# Changing a minibinder against an Actinomadura DUF7674 protein

The target, a DUF7674 domain-containing protein from Actinomadura (possibly one domain of it): MQEIGDVDALKERLWHEFPEARAGIEELERREREFFLEYGEALFVGVYDYISEIFWWEVFEPALRRGDDGLIDRCARFVEVLLGSSSELIREAVDIRVVSHLERWPVVLGFAGPRLHAKLVP

The starting design, a 63-residue minibinder: MKKPGKIVDKVKKEMYKAIDKPDDEFEEEMEKIAKKYPDPKLRKYFRKFMYYRDKRLLKRKLR

Predicted complex (target, then binder):
Amino acid sequence: MQEIGDVDALKERLWHEFPEARAGIEELERREREFFLEYGEALFVGVYDYISEIFWWEVFEPALRRGDDGLIDRCARFVEVLLGSSSELIREAVDIRVVSHLERWPVVLGFAGPRLHAKLVP
Amino acid sequence: MKKPGKIVDKVKKEMYKAIDKPDDEFEEEMEKIAKKYPDPKLRKYFRKFMYYRDKRLLKRKLR
């Protein structure tokens, strides 16, 4: 039960827990470096980008679509950790970009921990 | 130098709330966001965000 409290911890945890996310994470960081070199600002990549473009679109949604129960379970565990984050930004992002989609996937209720279950069955 | 934090976080929240809308609604929401946050540095970011959204949608259509 290690908390994810900031964007660096989020990236590190995604990298280690989901090998299939690594190529996407590398691409996202390449875009950030290019943006910084061009504009002198590091605005391109943050919590919303990792949760939406990497975790949801590259890992969880594909797992749901193909019925990969083992990966679905790991993703639901990851969501439970994110919903318990001390970071309001992380809790907000997972709610807006992941939980909102899961309402259309009733199978997730069988994998949901307490925080996610409460969001899906208020 | 500094943390762009709260403004960028607010902007990203609004953009990501709109990202899954149909294209015409998304474009309307991005125009509202651009008017609400007129910082020239953010204008470049908005263009990049829209570009990568279009690429993701094309990639998903081909799956």

The site on the target consists of several helical stretches and a loop running from Glu41 to Gly46. It mixes acidic residues, such as Asp49, Glu53 and Glu92, with aromatic ones, such as Phe35, Phe44, Tyr48 and Trp57, and includes a few arginines. The binder meets it mainly through helices 1 and 3.

Nothing here is measured: the structures are computed, and every verdict on binding is inferred from them. Each step makes one change to the reference, meaning the best design so far, beginning with the starting design.

## Step 1: Asp9→Ser

Asp9, in binder helix 1, rests against the target's Leu89. What happens when it becomes a smaller, uncharged serine?

Prediction: The change is predicted to be strongly deleterious and is dropped. The variant cannot be placed reliably on the target, so its contacts are unknown. The Leu89 contact alone hardly explains so large an effect.

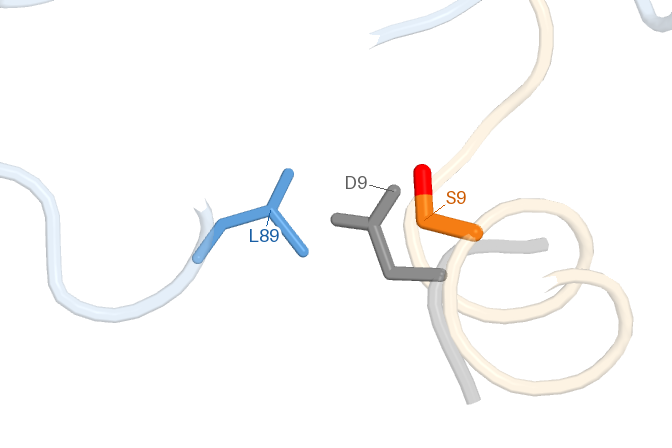
Asp9→Ser laid onto the reference pose, with the old side chain in gray, the new one in orange and target Leu89 in blue. The close-ups each come from a single predicted structure, whose polar contacts are dashed; the discussion ignores those that don't recur across predictions.

## Step 2: Lys12→Thr

In helix 1, the binder's Lys12 forms a salt bridge with target Asp49, lies against Tyr48 and hydrogen-bonds to the backbone of Leu43 and Phe44. How does threonine compare?

Prediction: The variant is a far poorer predicted binder, so Lys12 stays. Thr12 keeps only the Tyr48 contact, and the binder shifts, rearranging contacts along helix 3. Threonine probably lacks the reach and charge to tie the target's loop and Asp49 together.

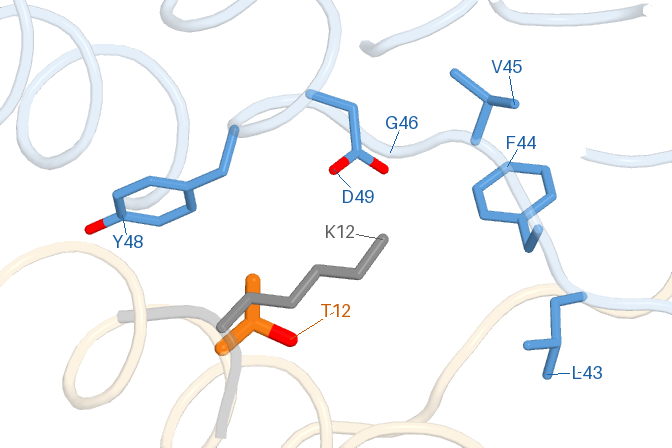
Lys12→Thr beside target residues Leu43 to Gly46, Tyr48 and Asp49.

## Step 3: Lys44→Met

Lys44, in binder helix 3, lies against the target's Phe35 and Tyr39. What does methionine, similarly long but uncharged, do here?

Prediction: The change is predicted to be neutral and is not carried forward. Met44 touches the same aromatic residues, which suggests that this contact needs a flexible nonpolar stretch more than a charged tip.

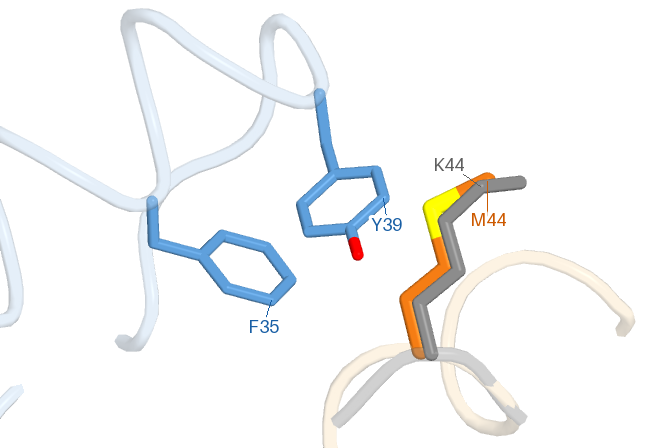
Lys44→Met with target Phe35 and Tyr39.

## Step 4: Lys55→Ile

The binder's Lys55 sits in helix 3 and makes no consistent contact with the target. What follows from placing isoleucine there?

Prediction: The change is predicted to improve binding, and this variant becomes the reference. Ile55 has no lasting target contact either, but contacts elsewhere move. Binder Val8 now meets target Phe44, binder Lys44 pairs with target Glu41, and binder Tyr45 hydrogen-bonds to the target's Ala42 backbone. Binder Lys12, Lys41 and Lys48 lose their contacts with target Leu43, Glu41 and Phe44, respectively. The benefit seems indirect, perhaps arising from how the binder's helices settle together.

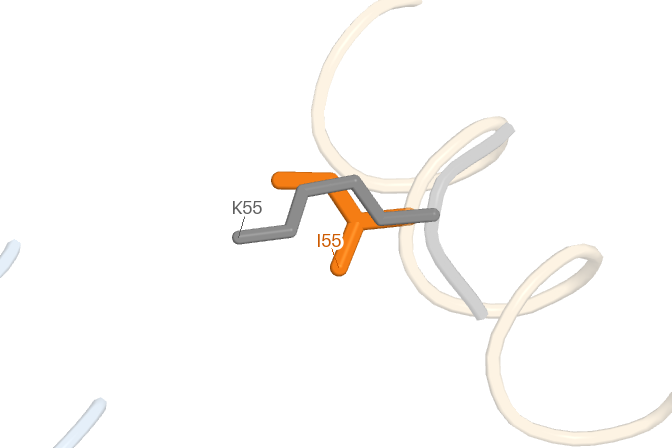
Lys55→Ile, with no target residue near enough to be drawn.

## Step 5: Arg56→His

Arg56, in binder helix 3, forms salt bridges with target Glu53 and Glu58, hydrogen-bonds to the Glu53 backbone and leans on Trp57. How does histidine fare?

Prediction: It is predicted to impair binding severely, and Arg56 is retained. His56 still touches Trp57 and hydrogen-bonds to Glu53, but the salt bridges disappear. Shorter and mostly uncharged, histidine is probably a poor match for this acidic patch.

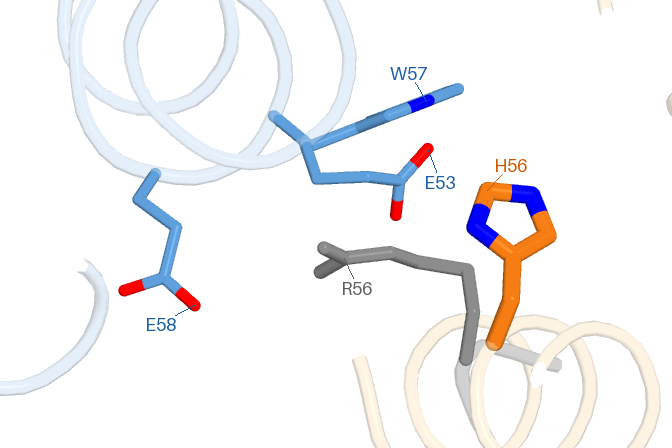
Arg56→His with target Glu53, Trp57 and Glu58.

## Step 6: Tyr16→Trp

Tyr16, in binder helix 1, sits among the target's Tyr48, Asp49, Ser52, Glu53 and Arg97. Its hydroxyl hydrogen-bonds to Asp49 and its backbone to Arg97. What is the effect of a larger aromatic side chain?

Prediction: Tryptophan gives a much poorer predicted binder, and the reference stands. No trustworthy bound arrangement emerges. The larger ring may not fit the space, and it has no hydroxyl to offer Asp49.

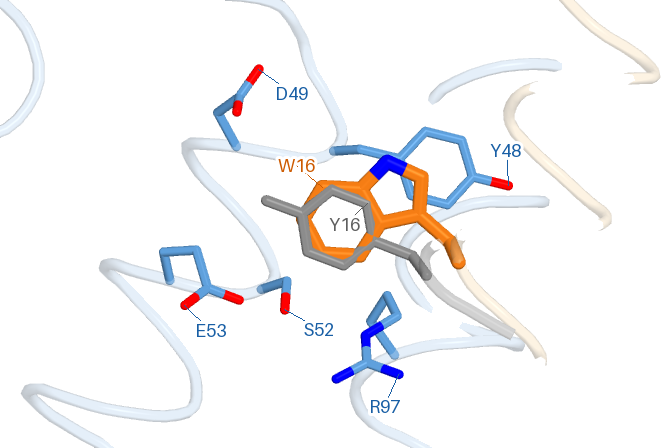
Tyr16→Trp among target Tyr48, Asp49, Ser52, Glu53 and Arg97.

## Step 7: Tyr45→Ile

From helix 3, the binder's Tyr45 touches target Phe35, Leu43 and Phe44 and hydrogen-bonds to Glu41 and the Ala42 backbone. What does a purely nonpolar isoleucine do?

Prediction: The effect is predicted to be neutral, leaving the reference as it is. Ile45 keeps the Phe35 and Phe44 contacts but neither hydrogen bond. Elsewhere, binder Lys48 and Tyr52 reach target Phe44 as binder Val8 leaves it, and binder Tyr16 gains a hydrogen bond to target Glu53. These gains may offset the losses.

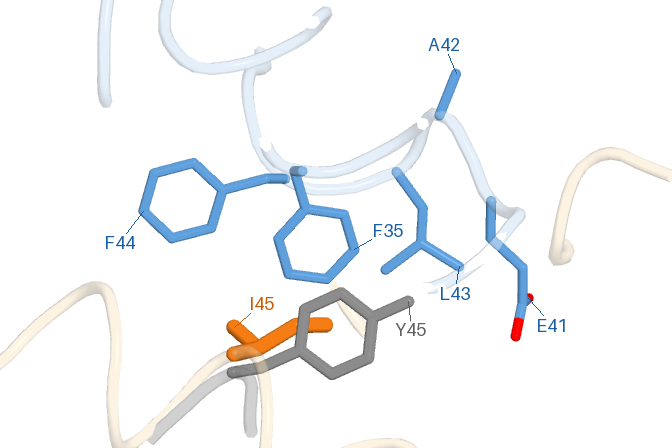
Tyr45→Ile with target Phe35 and loop residues Glu41 to Phe44.

## Step 8: Tyr45→Lys

The reference still has Tyr45, in contact with target Phe35 and the loop from Glu41 to Phe44. What happens with lysine in its place?

Prediction: The change is predicted to be beneficial, so the reference now carries both Ile55 and Lys45. The lysine gives up Phe35 but keeps the Leu43 and Phe44 contacts and the Ala42 backbone bond, and it forms a salt bridge with Glu41. Since isoleucine is neutral here, the ring appears dispensable, and the gain probably comes from adding a complementary charge while still holding the loop.

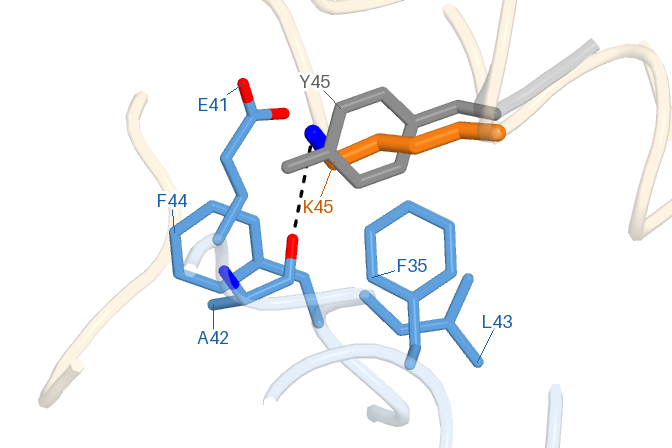
Tyr45→Lys with target Phe35, Glu41, Ala42, Leu43 and Phe44.

## Step 9: Tyr16→Trp

In the updated reference, binder Tyr16 has the same target neighbours, including its hydrogen-bond partners Asp49 and Arg97. How does tryptophan fare with Lys45 present?

Prediction: Again it is predicted to be strongly deleterious and is discarded. The binder has no dependable placement, suggesting that the salt bridge on helix 3 cannot compensate for a mismatch on helix 1.

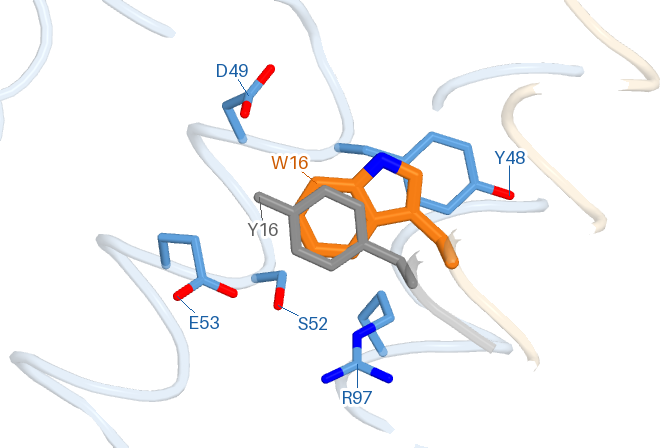
Tyr16→Trp with target Tyr48, Asp49, Ser52, Glu53 and Arg97.

## Step 10: Asp54→Ala

Asp54, in binder helix 3, has no persistent contact with the target. Does alanine make a difference?

Prediction: The variant is neither a better nor a poorer predicted binder, so Asp54 stays. Ala54 does not engage the target either. Alanine generally favors helices, but any such advantage seems too small to matter here.

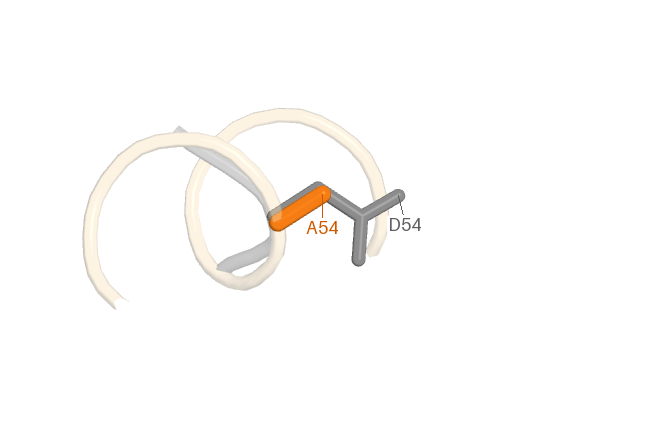
Asp54→Ala, with no target residue close enough to show.

## Step 11: Pro4→Val

Pro4, in the loop before binder helix 1, touches the target's Phe44. What does valine, another small nonpolar residue, do there?

Prediction: Valine is predicted to impair binding greatly and is not kept. It makes no steady contact with the target, and a new, distant salt bridge between binder Arg60 and target Glu61 does not compensate. Proline's rigid ring may shape the loop so that it meets Phe44.

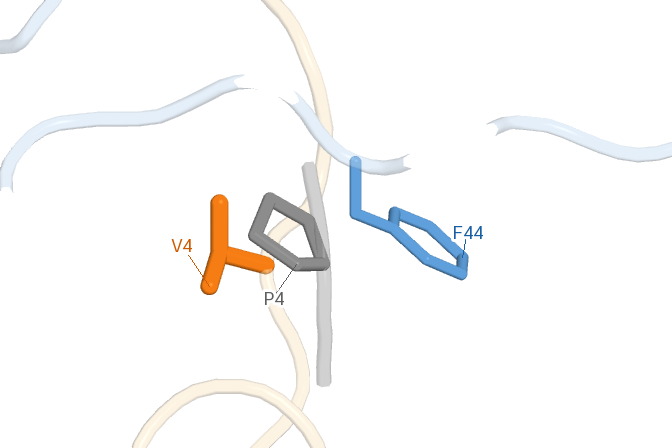
Pro4→Val with target Phe44.

## Step 12: Tyr52→Asp

Tyr52, in binder helix 3, lies against the target's Arg31. How does a short, negatively charged side chain compare?

Prediction: The variant is a poorer predicted binder, and Tyr52 remains. Asp52 does form a salt bridge with Arg31, and binder Lys48 gains a contact with target Leu43. However, the binder's Lys48 and Arg56 now sit near the like-charged Arg31, and Arg56 loses target Trp57. Repulsion and lost packing probably outweigh the new ion pair.

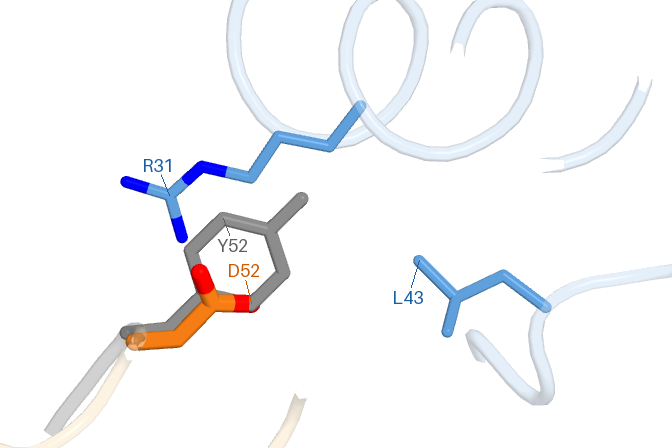
Tyr52→Asp with target Arg31 and Leu43.

## Step 13: Lys13→Pro

Lys13, in binder helix 1, runs alongside target Tyr48 and Ile96 and forms a salt bridge with Glu92. What is the effect of proline?

Prediction: The change is predicted to be highly deleterious and is set aside. The modelled complex is too uncertain to show new contacts. Proline removes the long, charged side chain and, lacking a backbone amide hydrogen, may also distort the helix.

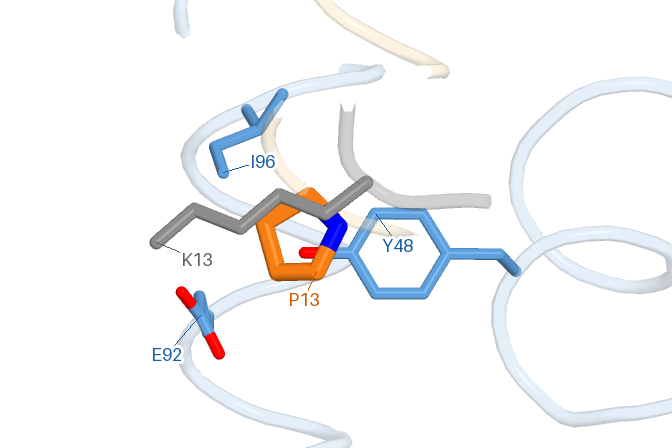
Lys13→Pro with target Tyr48, Glu92 and Ile96.

## Step 14: Tyr16→Ser

Binder Tyr16 places its ring among target Tyr48, Ser52 and Arg97 and bonds to Asp49 through its hydroxyl. What happens with serine, a small residue that also has a hydroxyl?

Prediction: Serine makes a far poorer predicted binder, so the reference is unchanged. No reliable binding mode is found. Serine probably leaves the ring's space empty and holds its hydroxyl too far from Asp49.

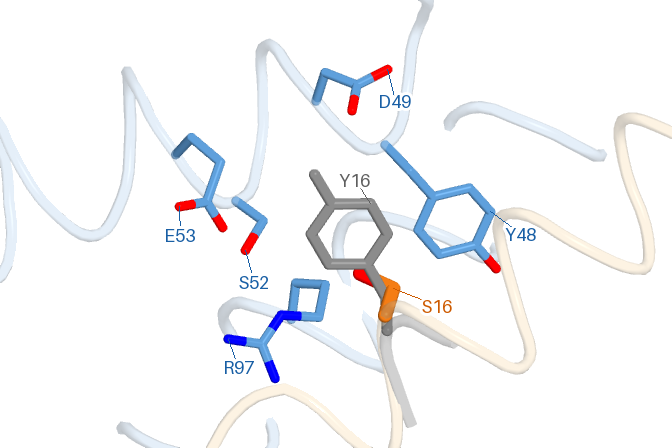
Tyr16→Ser laid onto the reference pose, with target Tyr48, Asp49, Ser52, Glu53 and Arg97.

## Step 15: Tyr16→Arg

The target residues touching binder Tyr16 include the acidic Asp49 and Glu53, the aromatic Tyr48 and the basic Arg97. How does arginine fare among them?

Prediction: It is predicted to impair binding sharply, and Tyr16 stays. The variant's position on the target is unresolved. Repulsion from Arg97 may contribute, but the similar results for tryptophan and serine point to a need for tyrosine's particular shape and hydroxyl placement.

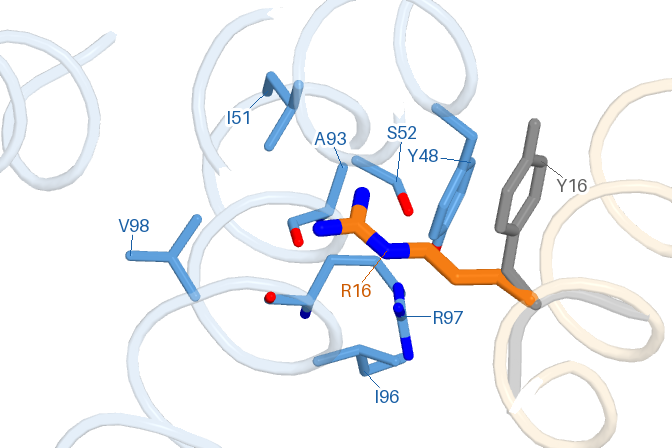
Tyr16→Arg laid onto the reference pose, with target residues including Tyr48, Ser52, Ile96 and Arg97.

## Step 16: Lys13→Asn

Binder Lys13 pairs with target Glu92 and touches Tyr48 and Ile96. What does a shorter, uncharged asparagine do?

Prediction: The change is predicted to be strongly deleterious and is not adopted. No convincing complex is obtained. Because asparagine and proline both fare badly, a proline kink is unlikely to be the whole explanation, and lysine's reach and charge probably matter in themselves.

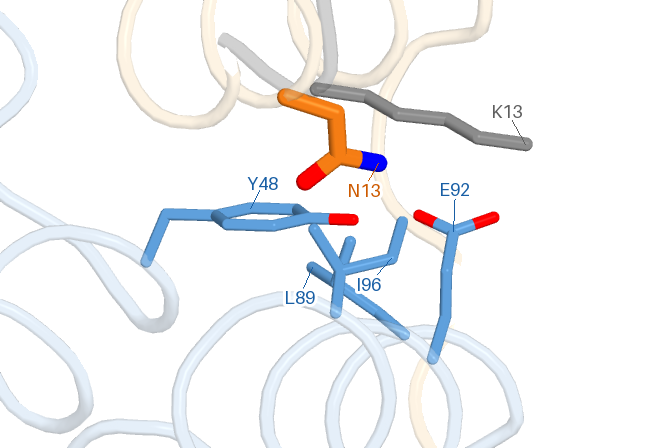
Lys13→Asn laid onto the reference pose, with target Tyr48, Leu89, Glu92 and Ile96.

## The best design: Lys55→Ile with Tyr45→Lys

The reference from step 8 is the best design overall. It is a far better predicted binder than the starting design, and its interface is modelled with confidence.

Its sequence: MKKPGKIVDKVKKEMYKAIDKPDDEFEEEMEKIAKKYPDPKLRKKFRKFMYYRDIRLLKRKLR

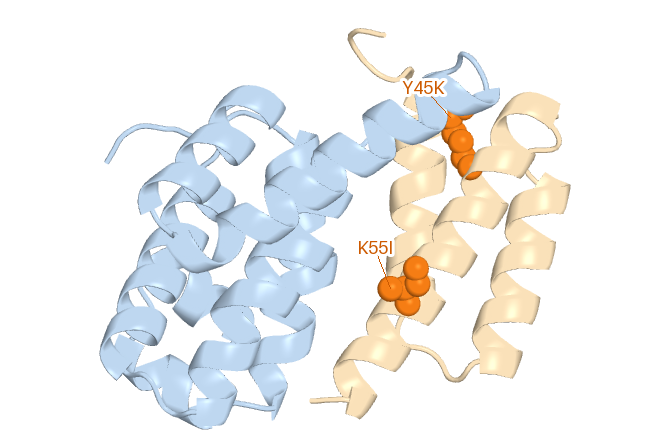
The whole final complex, with the target in pale blue, the binder in pale orange and the changed side chains, Lys45 and Ile55, as orange spheres.

## What this target wants from a binder

On binder helix 1, the predictions favor long, positive side chains at positions 12 and 13, which pair with target Asp49 and Glu92 while lying against Tyr48. At binder position 16 they favor tyrosine over the larger, smaller and charged alternatives tried. They also favor keeping binder Asp9 beside target Leu89 and, in the preceding loop, binder Pro4 beside target Phe44.

On helix 3, they favor lysine at position 45 for the target's Glu41 loop, tyrosine at 52 against target Arg31, and arginine at 56 for target Glu53 and Trp57. Isoleucine is preferred to lysine at 55, apparently for an indirect reason. Position 44 tolerates methionine, and position 54 tolerates alanine.

The predictions argue against shortening or neutralizing the binder's Lys12, Lys13 and Arg56, replacing Tyr16, or putting proline at position 13. They also disfavor aspartate at 52, where a new salt bridge comes with like charges crowding together nearby.